The starting design was a 115-residue nanobody set against the DinB-like domain-containing protein of Deinococcus. All structures and binding effects described here were predicted by computation, not measured.

Target: MNLGTTQGLRDGLLEVQETVSDYVRGLSDPQFTAGTAERWSPAHHLDHLYRSNTPVAAALGIRERLPYVAPDQQRRSFGEVQAAYRTRLAAGAQASGRFLPEPANDLGVQLELYRGSLKALHEQMQGWSDDELDARGMPHPALGVLTAREMLYFTIEHNLHHLRGMQARLEQS

Starting nanobody: EVQLVESGGGLVQTGDSLRLSCAASGSTASIDLMAWFRQAPGKQRELVARVHGFDNKYYADFAKVRFTISRDTAKQTVYLQMSSLRPEDTAVYYCAVLEEFELYWGQGTQVTVSS

Predicted starting complex, target first:
Amino acid sequence: MNLGTTQGLRDGLLEVQETVSDYVRGLSDPQFTAGTAERWSPAHHLDHLYRSNTPVAAALGIRERLPYVAPDQQRRSFGEVQAAYRTRLAAGAQASGRFLPEPANDLGVQLELYRGSLKALHEQMQGWSDDELDARGMPHPALGVLTAREMLYFTIEHNLHHLRGMQARLEQS
Amino acid sequence: EVQLVESGGGLVQTGDSLRLSCAASGSTASIDLMAWFRQAPGKQRELVARVHGFDNKYYADFAKVRFTISRDTAKQTVYLQMSSLRPEDTAVYYCAVLEEFELYWGQGTQVTVSS
């Protein structure tokens, strides 16, 4: 899968969406809600993803208002964005503010919110060219200004990171 | 922006019935689902029941027999008929609606069931 193309990005986002959705659908209600604000349940992870995906979709929807990245700004591959994110996590980056989860504690409601956030993102990607994905910038609280493509790379890795968090939580129960 | 107004809570005795209602206003799109949640002191908020569309209903196990959710789409109102109330049903009951992938909450209405 070539994430460096618009179609590869769409395919990657859909694969992540279905992988996370299928995992969550396999959880019982007690498994889904077992946790706290200090030790996140799968519901916390999924709500955090909903809250994280939604602003990305909103930013894609205002393409013509997004600033261009600096001409000399180095473009990062998926692997470079992934490595940058993992470095920030190792340095103690945490969710804060509006990204902190407050889950509904119902699998059906929370999954519908999650899937809706990615549906909105897929819809807003329509009409974006590869050139615009590499030219328009979006701020990231931990990574600085990213191109729209790099933000989508981050979105793929971020969803997988929290999937791993859900899986790790369940292994400890 | 959706705003929710709950009513129908109060103090009742074991075995009584109550009907909660929640009217949604300010909706600019189709409401995808409407739901009731509750939160007892010291516990997490939990689903009571939800309805998708007009008649696609889901109930928590504790609610399946004694509670009925219904929706009046024309009034954008959701109801919770609670029967055979027990002291363990004492909680703040919250209305929730999902519109355009955002979940809106009401302020809650207190239900207190005395023994």

Numbering runs sequentially along each chain, and residues belong to the nanobody unless marked as the target's. Leu33 in CDR1 and Leu98, Phe101 and Leu103 in CDR3 covered a target helix bearing Val109, Glu112, Leu113 and Gly116. Framework residues Phe37, Gln44, Leu47 and Trp105 met the preceding loop, where Arg50 in CDR2 formed a salt bridge with target Asp106. Each mutant was made from, and compared with, the best design so far, called the template.

## Mutant 1

Leu98Ser/Phe101Trp scored far below the starting design. In CDR3, Leu98 had rested on target Glu112 and Leu113, and Phe101 on target Gly116 and Lys119. Serine may have removed needed nonpolar surface, or tryptophan crowded the helix, but the mutant could not be placed reliably enough to tell.

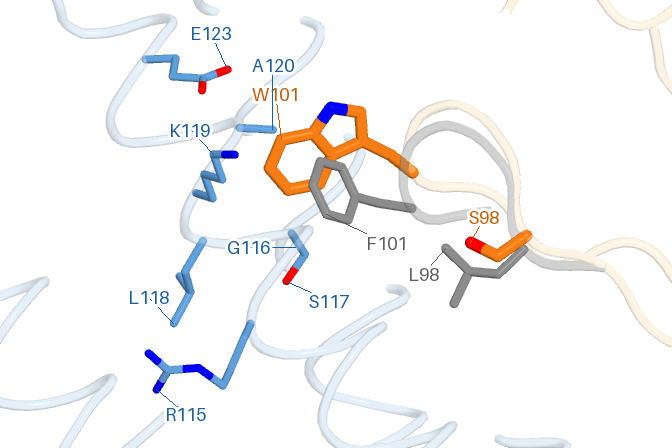
Phe101Trp and Leu98Ser overlaid on the template's pose near target Gly116 and Lys119, with old side chains gray, new ones orange and target residues blue. The close-ups each come from a single predicted structure, whose polar contacts are dashed; the discussion ignores those that don't recur across predictions.

## Mutant 2

With Leu33Tyr/Leu98Ile/Phe101Leu, predicted affinity decreased sharply. No dependable binding geometry emerged. All three original side chains had touched the helix, Leu33 at target Val109. Because the replacements remained largely hydrophobic, the loss suggested that shape mattered as well.

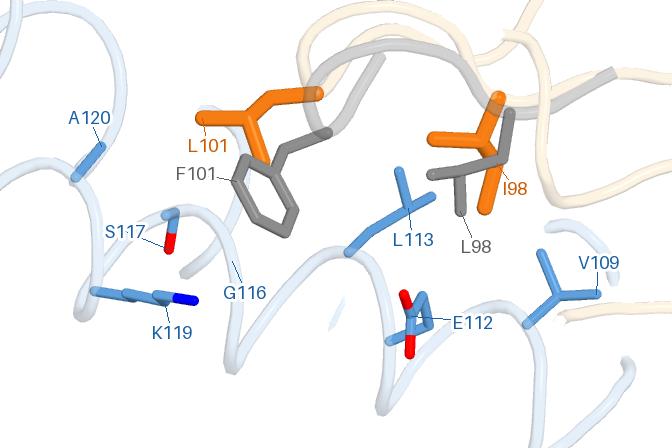
Phe101Leu and Leu98Ile beside target Glu112, Leu113 and Gly116.

## Mutant 3

Ile31Pro/Phe101Asn was favored by the calculation and became the template. Asn101 kept the backbone hydrogen bond to target Tyr50 and the packing against target Gly116, but lost contact with target Lys119. An aromatic ring was therefore dispensable here. Position 31 made no lasting contact in either form, although proline might have contributed by stiffening CDR1.

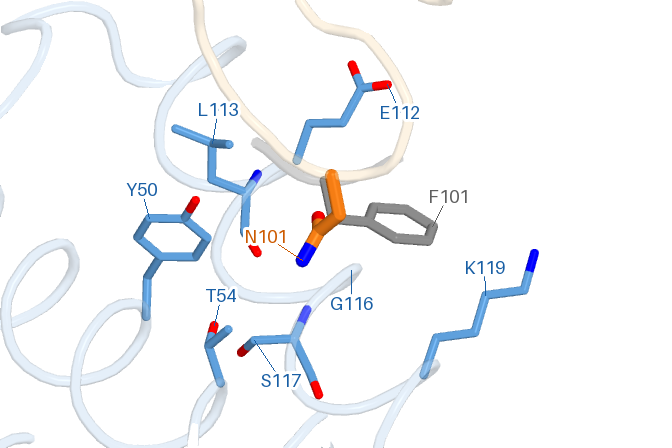
Phe101Asn among target Tyr50, Gly116 and Lys119.

## Mutant 4

Asp32Gln/Arg50Phe/Leu103Phe had much lower predicted affinity. Glutamine removed a negative charge from CDR1 near target Glu112, but Phe50 could not replace the salt bridge to target Asp106, and Phe103 added bulk where leucine had fitted against target Val109 and Leu113. Either might explain why no convincing complex was obtained.

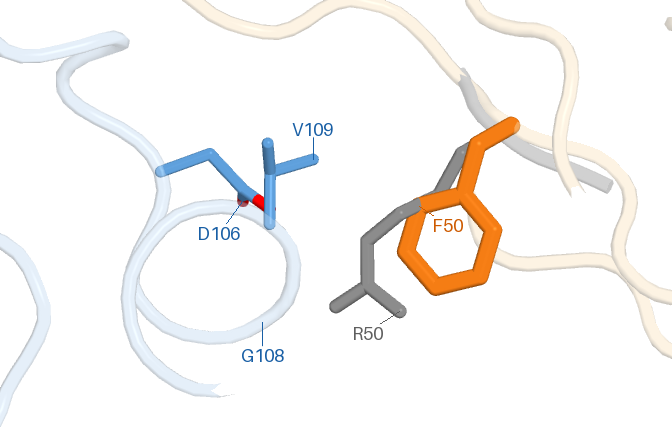
Arg50Phe, superimposed on the template's pose, near target Asp106, Gly108 and Val109.

## Mutant 5

Tyr58Asn/Leu98Ala/Asn101Ser was markedly inferior by the score, and its placement was uncertain. Tyr58 in CDR2 had only grazed target Asp29 and Asp106, whereas Leu98 and Asn101 had lain against the helix. Shortening all three plausibly removed too much contact surface.

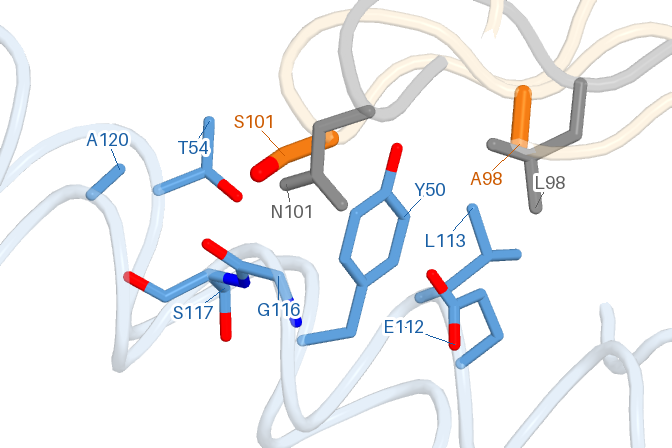
Asn101Ser and Leu98Ala facing target Tyr50, Leu113 and Gly116.

## Mutant 6

For Asp32Ser/Leu33Ile, predicted affinity decreased steeply. These CDR1 swaps removed the like charge near target Glu112 and altered the branching of the side chain on target Val109. The mutant found no reliable orientation, and the earlier contacts did not explain so large a loss.

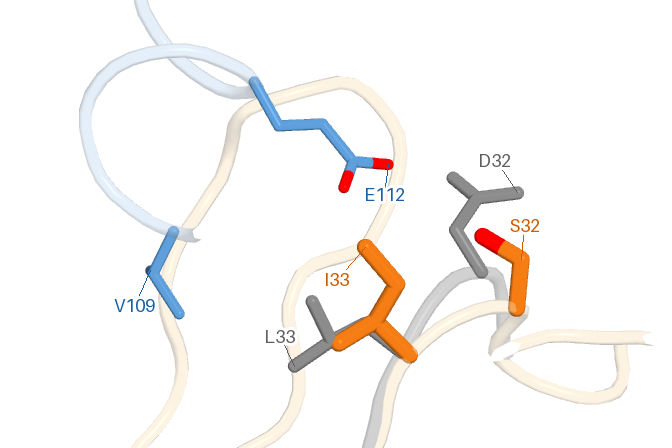
Leu33Ile and Asp32Ser laid over the template's pose beside target Val109 and Glu112.

## Mutant 7

Leu33Ile/Leu98Val/Glu99Leu scored above the template, and all three swaps were carried forward. Ile33 reached target Glu112 as well as Val109, while the shorter Val98 kept target Leu113 but released Glu112. Position 99 remained without a stable contact. In the framework, Phe37 gained packing on target Val109, and Gln44 lost a hydrogen bond to the backbone of target Gly35. Since Ile33 had also appeared in mutant 6, its value probably depended on the accompanying swaps.

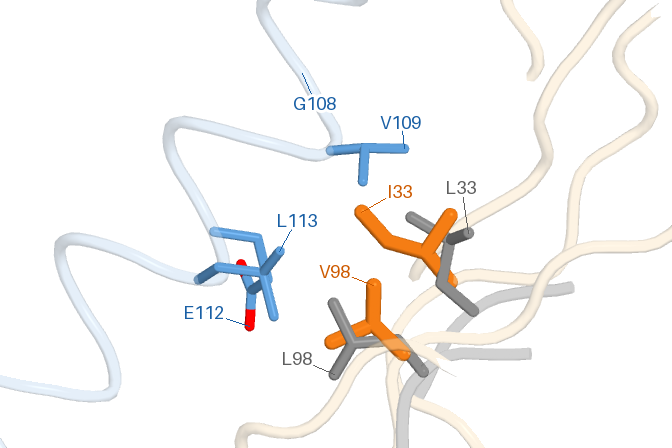
Leu98Val and Leu33Ile against target Val109, Glu112 and Leu113.

## Mutant 8

Asp32Gly/Arg50Lys/Tyr58Asn was strongly disfavored by the calculation. Lys50 preserved the salt bridge, but Asn58 lost the hydrogen bond that Tyr58 by then made to target Asp29, and Gly32 scarcely met target Glu112. Phe37 left target Val109, Leu47 left target Asp106, and Asn101 lost a hydrogen bond to the target Gly116 backbone, suggesting a general loosening.

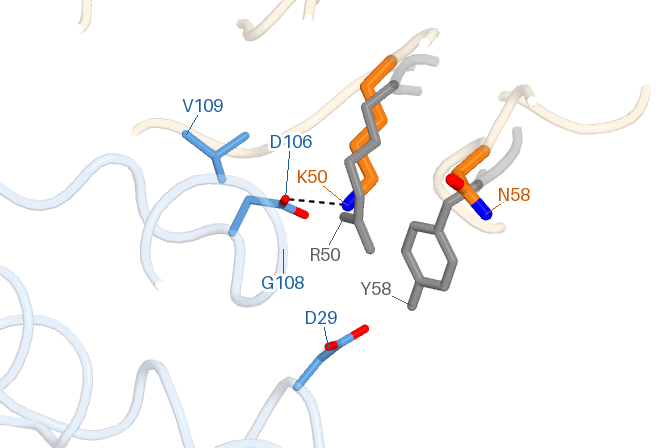
Arg50Lys and Tyr58Asn with target Asp29 and Asp106.

## Mutant 9

Tyr58Asn/Asn101Ser/Glu102Pro scored far below the template and gave no trustworthy complex. The shorter side chains may have sacrificed hydrogen bonds to target Asp29 and Gly116. Glu102 had only brushed target Tyr50 and Leu113, but proline there could have distorted the CDR3 backbone.

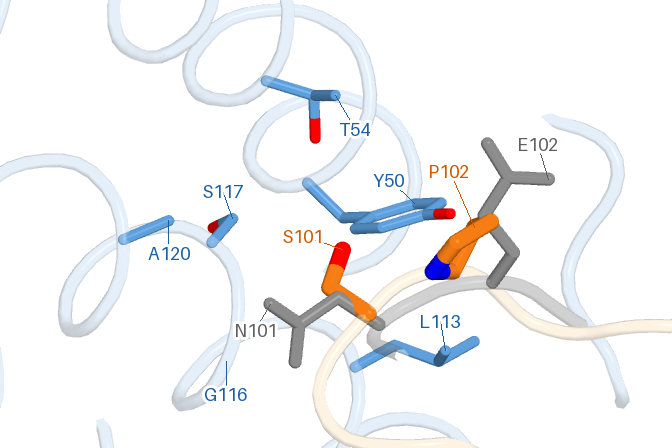
Asn101Ser and Glu102Pro near target Tyr50, Leu113 and Gly116.

## Mutant 10

With Thr28Asp/His52Thr/Glu102Gln, predicted affinity increased, making this the new template. Positions 28 in CDR1 and 52 in CDR2 had no consistent target contact before or after, and Gln102 touched target Tyr50 and Leu113 as lightly as glutamate had. Asp32 gained packing against target Glu112, but the contacts offered no clear explanation.

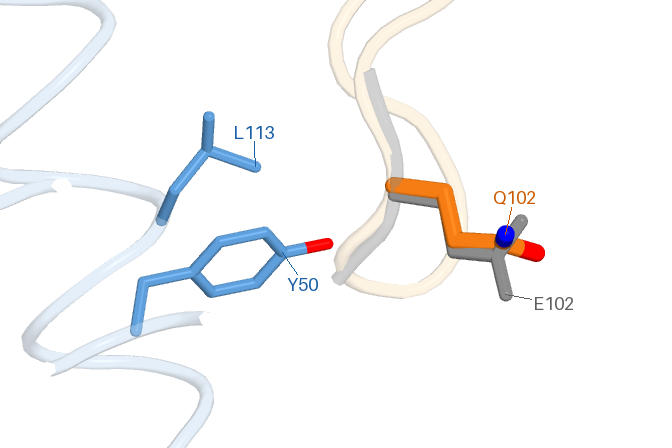
Glu102Gln beside target Tyr50 and Leu113.

## Mutant 11

Arg50Thr/Tyr58Lys/Asn101Arg was greatly inferior by the score. It could not be positioned with confidence. The swaps removed the template's partners for target Asp106 and Asp29 and put a long, charged side chain where asparagine had sat on target Gly116. Any of these could have contributed.

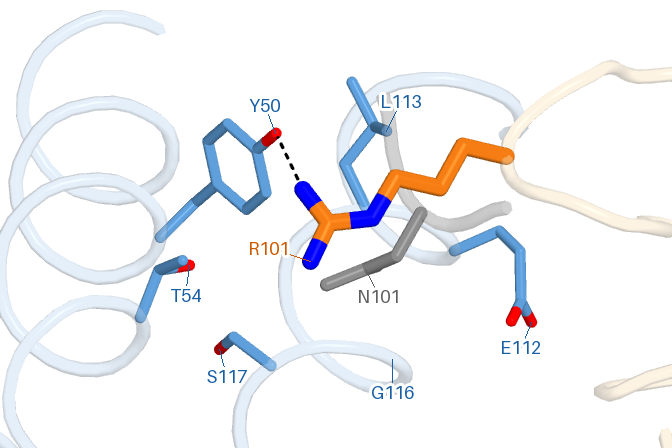
Asn101Arg near target Tyr50, Glu112 and Gly116.

## Mutant 12

For Asp32Asn/Val98Met/Asn101Trp, predicted affinity was much lower. The larger CDR3 residues nevertheless touched more of the helix: Met98 spanned target Val109, Glu112 and Leu113, and Trp101 added target Glu112. Meanwhile, Asn32 lost its contact with that glutamate and Arg50 came away from target Gly108. The extra bulk may have disturbed the fit elsewhere.

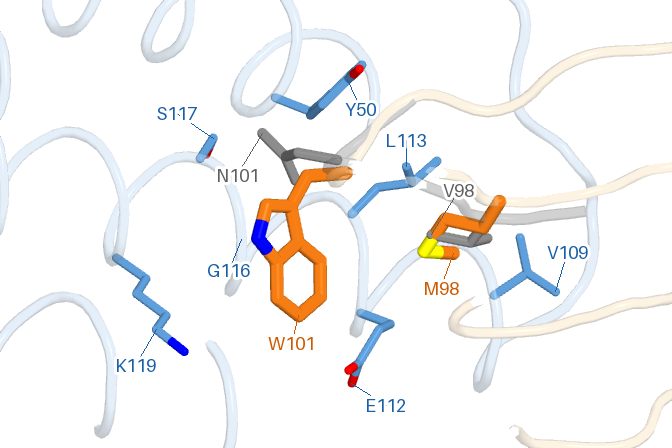
Asn101Trp and Val98Met along target Val109, Glu112, Leu113 and Gly116.

## Mutant 13

Asp32Ser/Phe54Glu was superior by the score and replaced the template. Ser32 hydrogen-bonded to target Glu112, plausibly turning a repulsion into an attraction. Position 54 in CDR2 held no steady contact in either form, though an effect of Glu54 could not be excluded. Ser32 had fared poorly in mutant 6, again pointing to the importance of context.

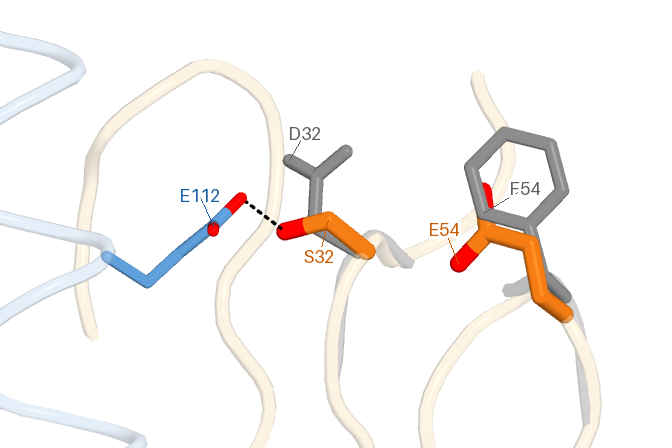
Asp32Ser and Phe54Glu shown with target Glu112.

## Mutant 14

Arg50Asn/Leu103Ile caused a large decrease in predicted affinity. Asn50 offered target Asp106 only a neutral hydrogen bond and no longer reached target Gly108. Ile103 kept target Leu113, but both it and Phe37 lost target Val109, and Trp105 lost target Ala104. Weaker charge pairing and poorer packing were both plausible causes.

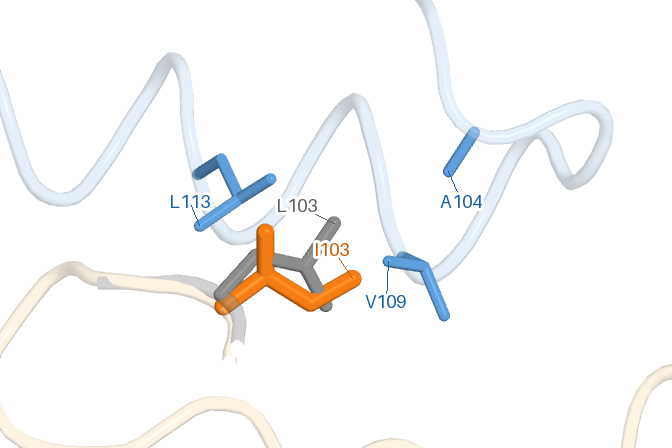
Leu103Ile among target Ala104, Val109 and Leu113.

## Mutant 15

Ser32Ala/Arg50Lys/Tyr58Glu scored below the template. Ala32 touched target Glu112 but lacked the hydroxyl for a hydrogen bond. Glu58 lost the bond to target Asp29, whose charge may have repelled it. As in mutant 8, Lys50 kept the salt bridge while Phe37 slipped off target Val109. Lysine also lacked arginine's packing on target Asp106 and Gly108.

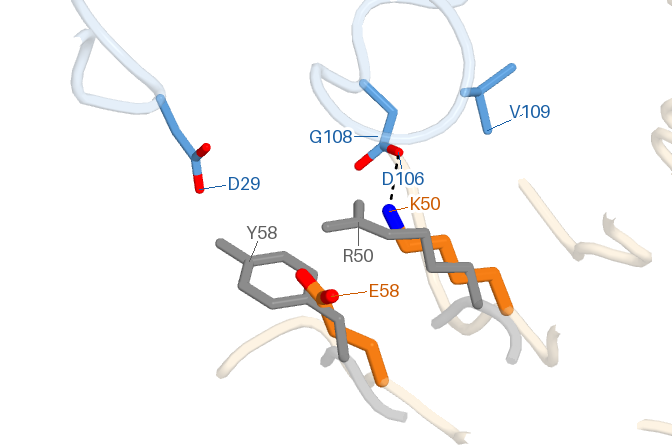
Arg50Lys and Tyr58Glu near target Asp29, Asp106 and Gly108.

## The final design and its interface

Mutant 13 was the best overall and scored far above the start. It carried Thr28Asp/Ile31Pro/Asp32Ser/Leu33Ile/His52Thr/Phe54Glu/Leu98Val/Glu99Leu/Phe101Asn/Glu102Gln, and its interface was predicted with confidence.

Final nanobody: EVQLVESGGGLVQTGDSLRLSCAASGSDASPSIMAWFRQAPGKQRELVARVTGEDNKYYADFAKVRFTISRDTAKQTVYLQMSSLRPEDTAVYYCAVVLENQLYWGQGTQVTVSS

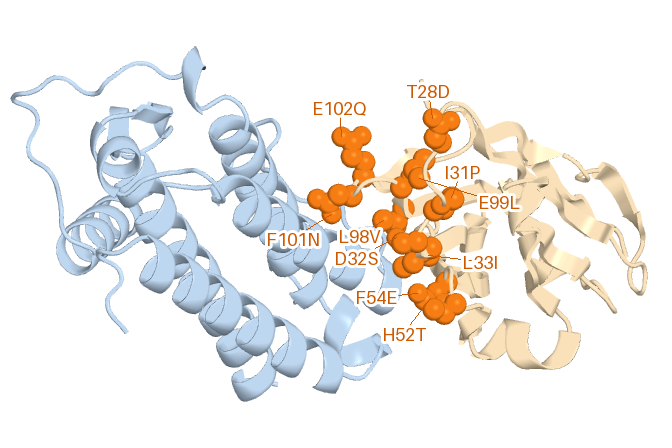
The final complex, with the target pale blue, the nanobody pale orange and side chains that differ from the start as orange spheres.

Because swaps always came in groups, the preferences at single positions remained inferences. The predictions favored medium-sized aliphatic side chains, Ile33, Val98 and Leu103, over the patch formed by target Val109 and Leu113, with Phe37, Leu47 and Trp105 covering the adjacent loop. Around this core they favored a partner for each of three target acids: Arg50 for Asp106, Tyr58 for Asp29, and a small, uncharged hydrogen-bond donor, Ser32, for Glu112. At position 101, compact, polar asparagine suited target Gly116, whose lack of a side chain leaves the helix backbone accessible, while the nanobody backbone bonded to target Tyr50.

The calculation disfavored every mutant that replaced Arg50, even with lysine, and every one that replaced Tyr58 or Leu103. It also argued against combinations with serine, alanine or methionine at 98, tryptophan or arginine at 101, or proline at 102.